Researcher: The target is an antibiotic biosynthesis monooxygenase from Bacillales.

Target sequence: MIIVHANLQIKPDQEEAFLREVKAVIEATRKEEGNLSYELKKSVDQEHHYTMIELWKDMEAAQSHNTSEHFASFVNQARSLLAAPMELNLYKAERIQL

Starting binder: DDDDDDEIRIREKALALAAELAAEAIEKARKEGGGDLEHVTVVLDDAMFDDDDDDDDDIYFYYVIVFVQFLLISVLANNQ

Modeller: All structures and outcomes here are computed predictions, with no experimental confirmation.

Researcher: Tighter or looser binding after L44M/D57Y/V66T/Q69S in the binder?

Modeller: Looser, by prediction, so the starting design remains the template. Binder Q69 hydrogen-bonds to target N66 and lies against L88, while the shorter serine hardly reaches either. Y57 loses a backbone hydrogen bond to target R79, and the binder's D46 salt bridge goes too. M44 adds contact with target M86, and position 66 stays marginal. Lost polar contacts may explain the decline.

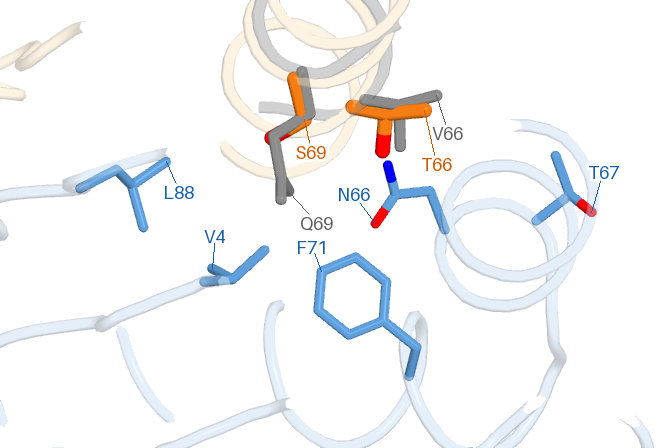
Q69S and V66T near target N66, F71 and L88, with old side chains gray, new ones orange and target residues blue. In every panel, a dashed line is a polar contact in that particular model; the description keeps to bonds found in a majority of the models.

Researcher: Is L44M/F49R/D57Q/I73S harmful or helpful to the complex?

Modeller: Harmful, in the model. Binder I73 fills a largely nonpolar patch formed by target I2, M59, A62, Q63 and L90, and serine keeps only M59. That is a plausible cause, though not an isolated one. M44 again meets target M86, R49 has no lasting partner, and Q57 rests against target R79 without the old hydrogen bond.

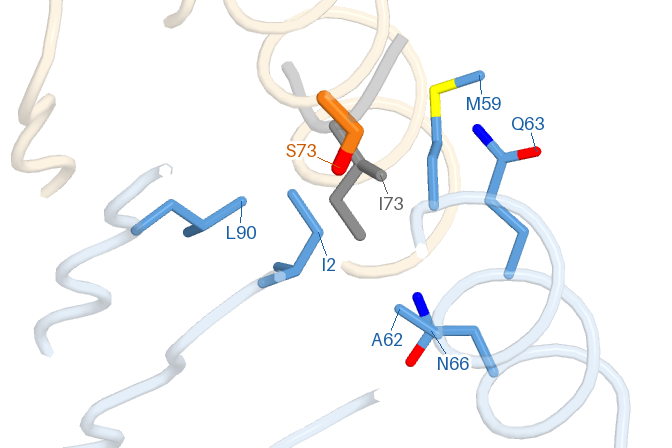
I73S among target I2, M59, A62, Q63 and L90.

Researcher: How does D46L affect the thermodynamic favourability of binding?

Modeller: It is predicted to go up, and this variant becomes the template. The binder's loop gives up a salt bridge to target R79, and leucine settles against target L82 and A84. Binder L44 also gains contact with target M86. Covering nonpolar surface seems worth more here than the charge pair.

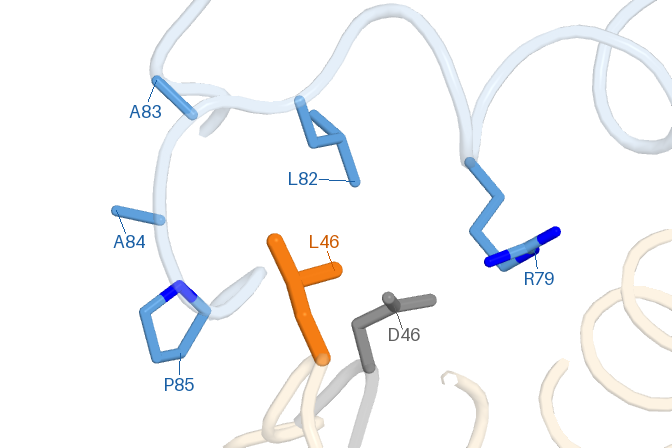
D46L beside target R79, L82 and A84.

Researcher: Is L44F a gain, a loss or neutral for binding?

Modeller: Neutral, as modelled, so L44 stays. The backbone hydrogen bond from this binder strand to target M86 persists, and the ring additionally reaches L88. Binder I65 and L76 lose contact with target F71 and Y91, respectively, perhaps cancelling the benefit.

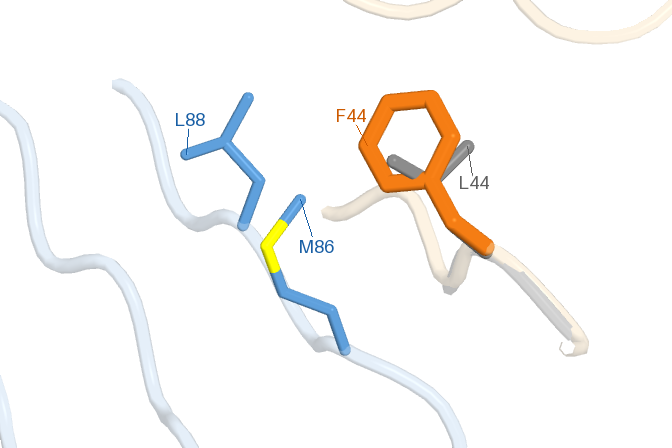
L44F against target M86 and L88.

Researcher: Tighter or looser with V40Q/F49L/F61L?

Modeller: Predicted to be much looser, with no reliable placement of the binder. In the template, V40 pairs its backbone with target L90, helical F61 covers target V75 and R79, and F49 is peripheral. Glutamine may suit the strand less well, or leucine may underfill the ring's space, but the effects cannot be separated.

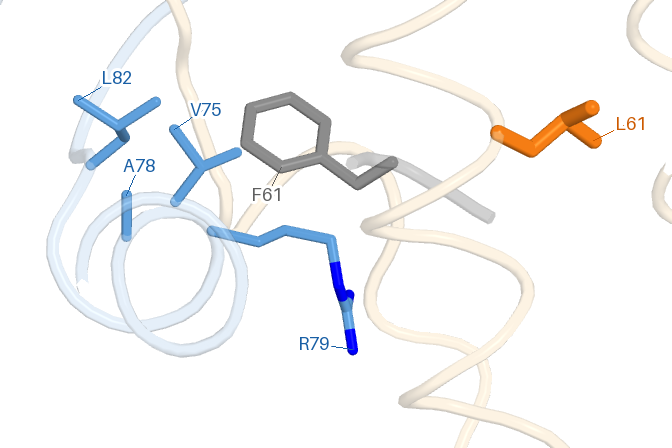
F61L near target V75, A78, R79 and L82, with the variant laid onto the template's pose.

Researcher: Does D54E help or harm?

Modeller: Neither; the prediction is roughly neutral, and the template stands. Binder D54 only grazes target R79, and the longer glutamate finds no stable partner.

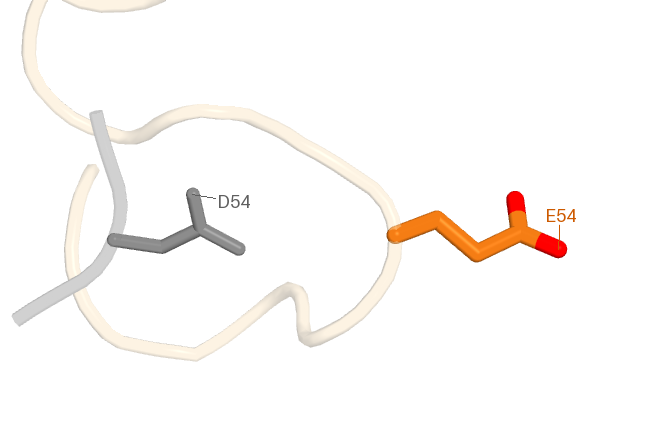
D54E, with the old binder laid onto the new pose and no target residue close enough to draw.

Researcher: What happens to the favourability of binding with V43T?

Modeller: It is essentially unaffected in the model, so valine stays. Binder V43 leans on target E87, whereas threonine just brushes P85, M86 and E87. Both are beta-branched and suit a strand, which may matter more than that contact.

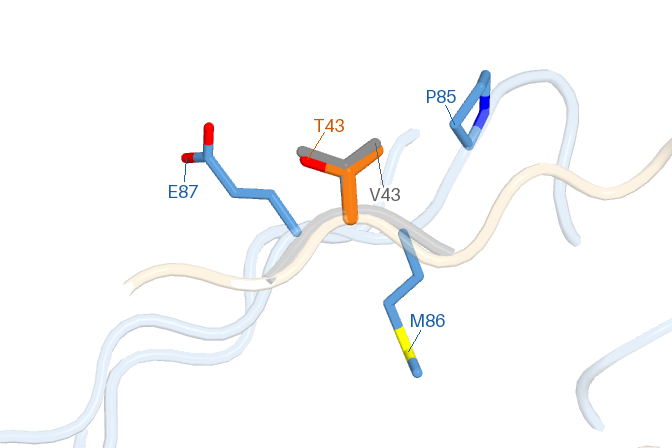
V43T beside target P85, M86 and E87.

Researcher: Gain, loss or neutral for L46I/S74G/L76T?

Modeller: A large predicted loss, without a dependable pose. The replacements reshape binder L46 at target L82 and A84, remove the hydroxyl that bonds to target Q63, and shrink binder L76 at target L90 and Y91. Glycine and threonine also tend to weaken helices. Any of these could contribute.

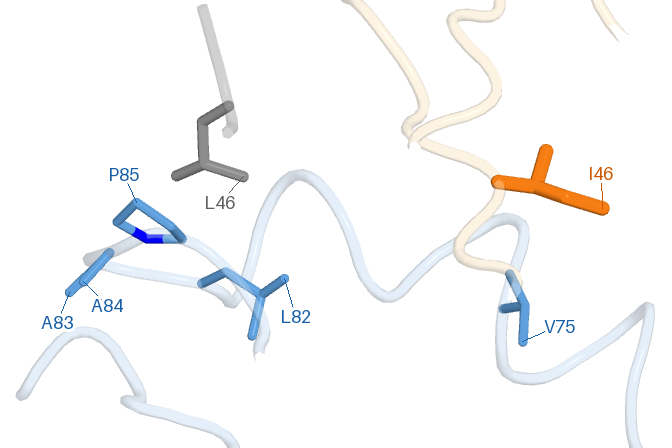
L46I near target L82 and A84, with the variant laid onto the template's pose.

Researcher: Is binding tighter or looser after H39F/I59Y/I73V?

Modeller: Far looser by prediction, and the binder's position becomes uncertain. Phenylalanine cannot make the hydrogen bonds from binder H39 to target N89 and Y91, and valine offers less bulk to the patch around binder I73. Binder I59 had little contact to lose. No single culprit is established.

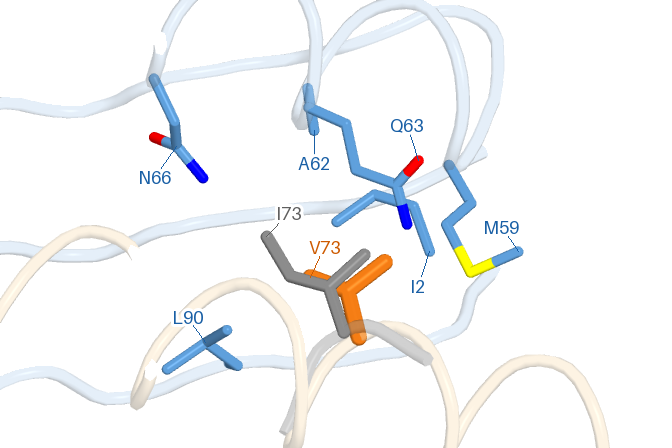
I73V by target I2, M59, A62 and L90.

Researcher: Is D54E/D57S/I59K harmful or helpful?

Modeller: Helpful, in the prediction, and it becomes the template. Binder E54 now forms a salt bridge with target R79, and S57 sits closer against that arginine than aspartate did. K59, like isoleucine, only skims target N76. Since D54E alone was neutral, the gain seems to need one or both companions, perhaps because they ease the crowding of negative charge in this part of the binder.

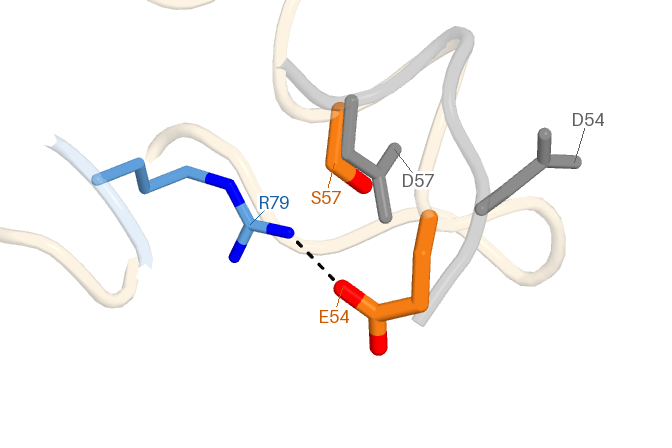
D57S and D54E around target R79.

Researcher: How does favourability respond to E54D/D58N/F61M/I73H?

Modeller: The computed favourability goes down. Binder D54 loses the salt bridge to target R79, and N58 reduces another to a hydrogen bond. M61 no longer reaches target A78 and L82, while the more polar H73 loses I2 and Q63. Both charge pairing and nonpolar coverage thin out, so the cause may be shared.

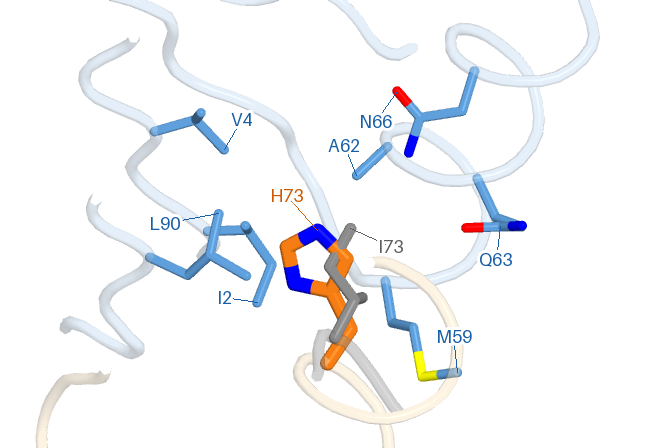
I73H among target I2, M59, A62, Q63 and L90.

Researcher: How would you label F70Q/I73L/L76A?

Modeller: A predicted loss. Binder Q70 drifts from target Q63, losing the backbone hydrogen bond. L73 retains most of its patch but not target M59, and the small A76 touches M59 while giving up L90 and Y91. This end of the helix probably fits less snugly.

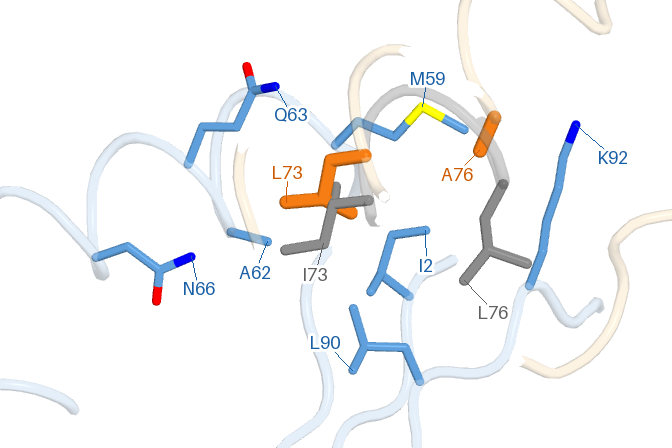
I73L and L76A near target I2, M59 and L90.

Researcher: Tighter or looser after E38K/H39K/F70K/L72V?

Modeller: Tighter, as modelled, and this is the new template. Binder K38 keeps the backbone pairing with target K92, K70 keeps its hold on Q63, and V72 still meets L90. K39 lies along target N89 and Y91 without histidine's hydrogen bonds, and some side-chain contacts along the strand fade. The contacts don't explain the gain, though the lysines may help by offsetting the binder's strong negative charge.

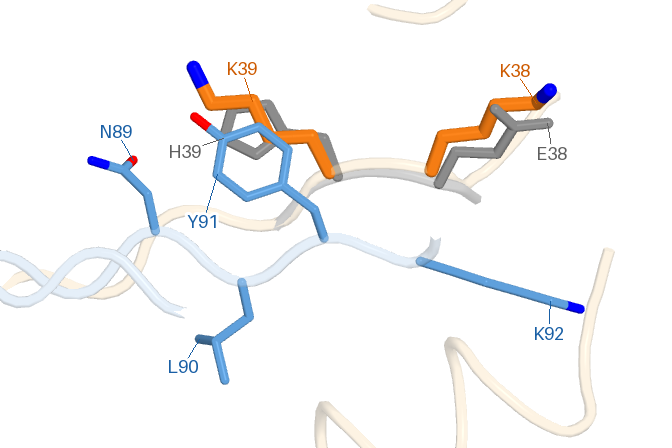
H39K and E38K alongside target N89, L90, Y91 and K92.

Researcher: Does K39R/V43I/L46M/F61Y help or harm the complex?

Modeller: It is predicted to harm it. Binder R39 keeps the same partners, and I43 sits closer to target P85 and E87. However, M46 leaves target L82 and A84, Y61 loses A78 and L82, and the binder's E54 salt bridge disappears. Uncovering the nonpolar area around target L82 is a likely contributor.

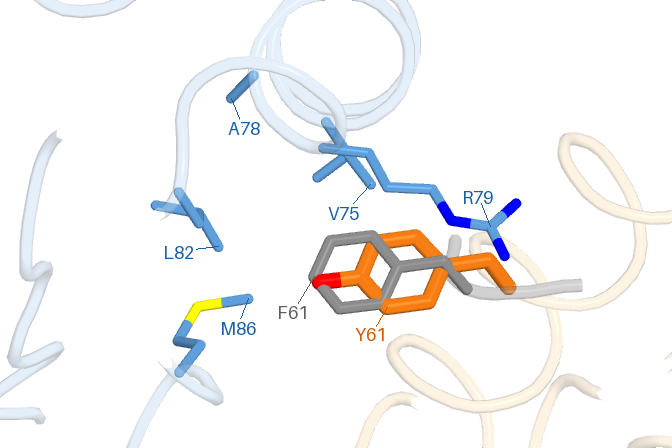
F61Y near target V75, A78, R79 and L82.

Researcher: Does S57E make binding more favourable or less?

Modeller: The prediction is about unchanged, so serine stays. Binder E57 and D50 gain salt bridges to target R79 while E54 loses its own. The acids appear to compete for the same arginine.

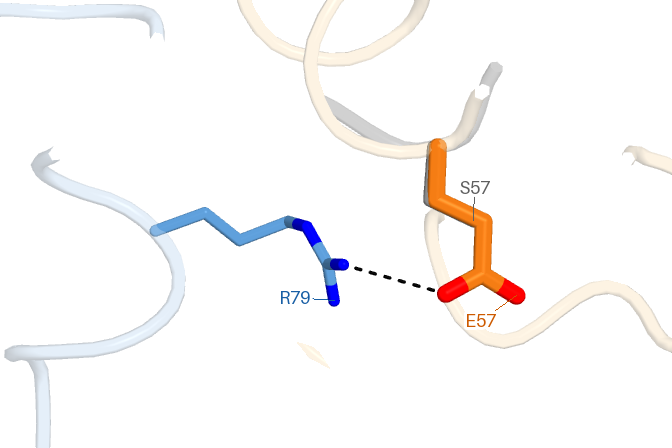
S57E next to target R79.

Researcher: Gain, loss or neutral for D58R/Y62E/L76M?

Modeller: Neutral in the model, and not carried forward. Binder R58 trades its salt bridge for hydrogen bonds to target N76 and S80. E62 bonds to target N76 but leaves F71 and V75. M76 preserves leucine's contacts and adds a backbone hydrogen bond to target K92. With other bonds shifting too, gains and losses seem to balance.

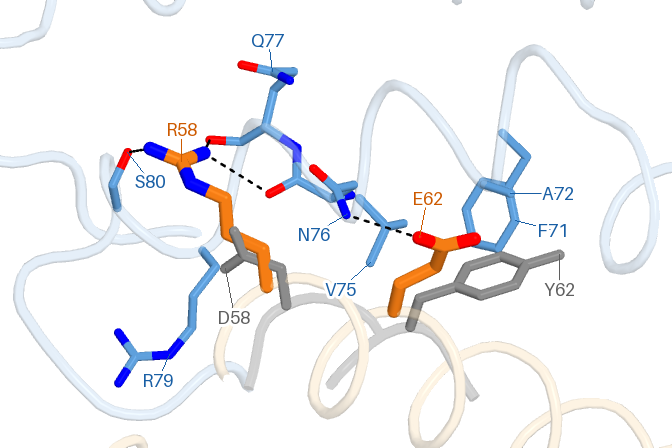
Y62E and D58R near target F71, V75, N76, R79 and S80.

Researcher: Tighter or looser with D58N alone?

Modeller: Neither, really, by prediction, so aspartate stays. Asparagine replaces the salt bridge with hydrogen bonds to target R79 and the backbone of N76. The charge at binder position 58 looks dispensable, which suggests D58N was not by itself behind the earlier decline.

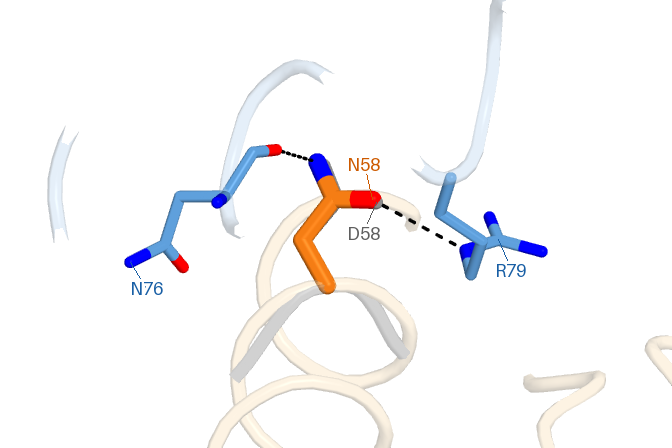
D58N beside target N76 and R79.

Researcher: Is K70P harmful or helpful?

Modeller: Very harmful in the prediction, which yields no trustworthy pose. Binder K70 rests against target Q63 and makes a backbone hydrogen bond to it. Proline lacks an amide hydrogen and probably distorts the helix where phenylalanine and lysine both fit.

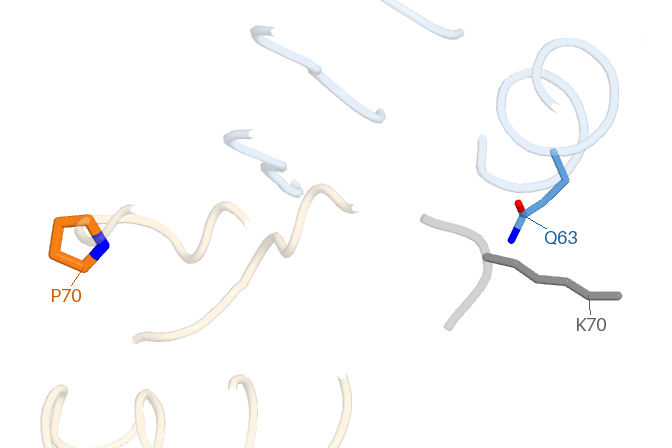
K70P near target Q63, with the variant laid onto the template's pose.

Researcher: Which design is best overall?

Modeller: The one carrying E38K/H39K/D46L/D54E/D57S/I59K/F70K/L72V. Its modelled interface is confident, and it is predicted to bind far better than the start.

Final binder: DDDDDDEIRIREKALALAAELAAEAIEKARKEGGGDLKKVTVVLDLAMFDDDDEDDSDKYFYYVIVFVQKLVISVLANNQ

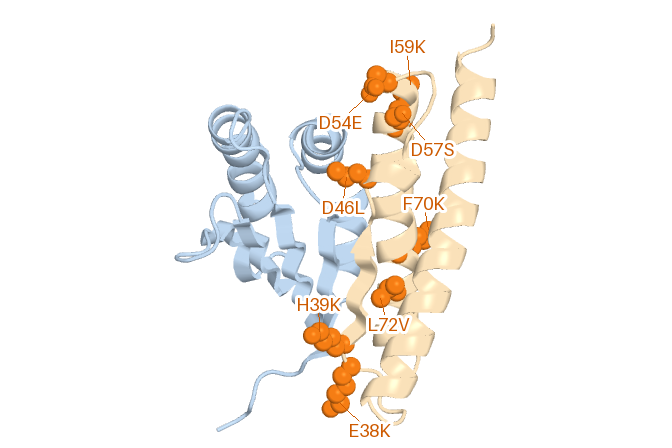
The whole final complex, with the target pale blue, the binder pale orange and side chains that differ from the start as orange spheres.

Researcher: What does this target want from a binder?

Modeller: The predictions favor a strand with a helix alongside. Binder positions 38, 40, 42 and 44 pair their backbones with target K92, L90, L88 and M86, and modest side-chain changes at 43 and 44 are tolerated.

They also favor nonpolar coverage, with binder L46 over target L82 and A84, F61 over V75 through L82, and I73 over I2, M59 and L90. A long nonpolar residue suits binder position 76. Only D46L was isolated among these, but every variant that replaced L46, F61 or I73 fared worse.

Among polar contacts, the best design keeps binder Q69 at target N66 and acids near target R79, although another acid there adds nothing. Lysines at 38, 39 and 70 are favored as a group with V72. The predictions argue against proline at 70 and, less directly, against small or polar side chains at 73 and 76.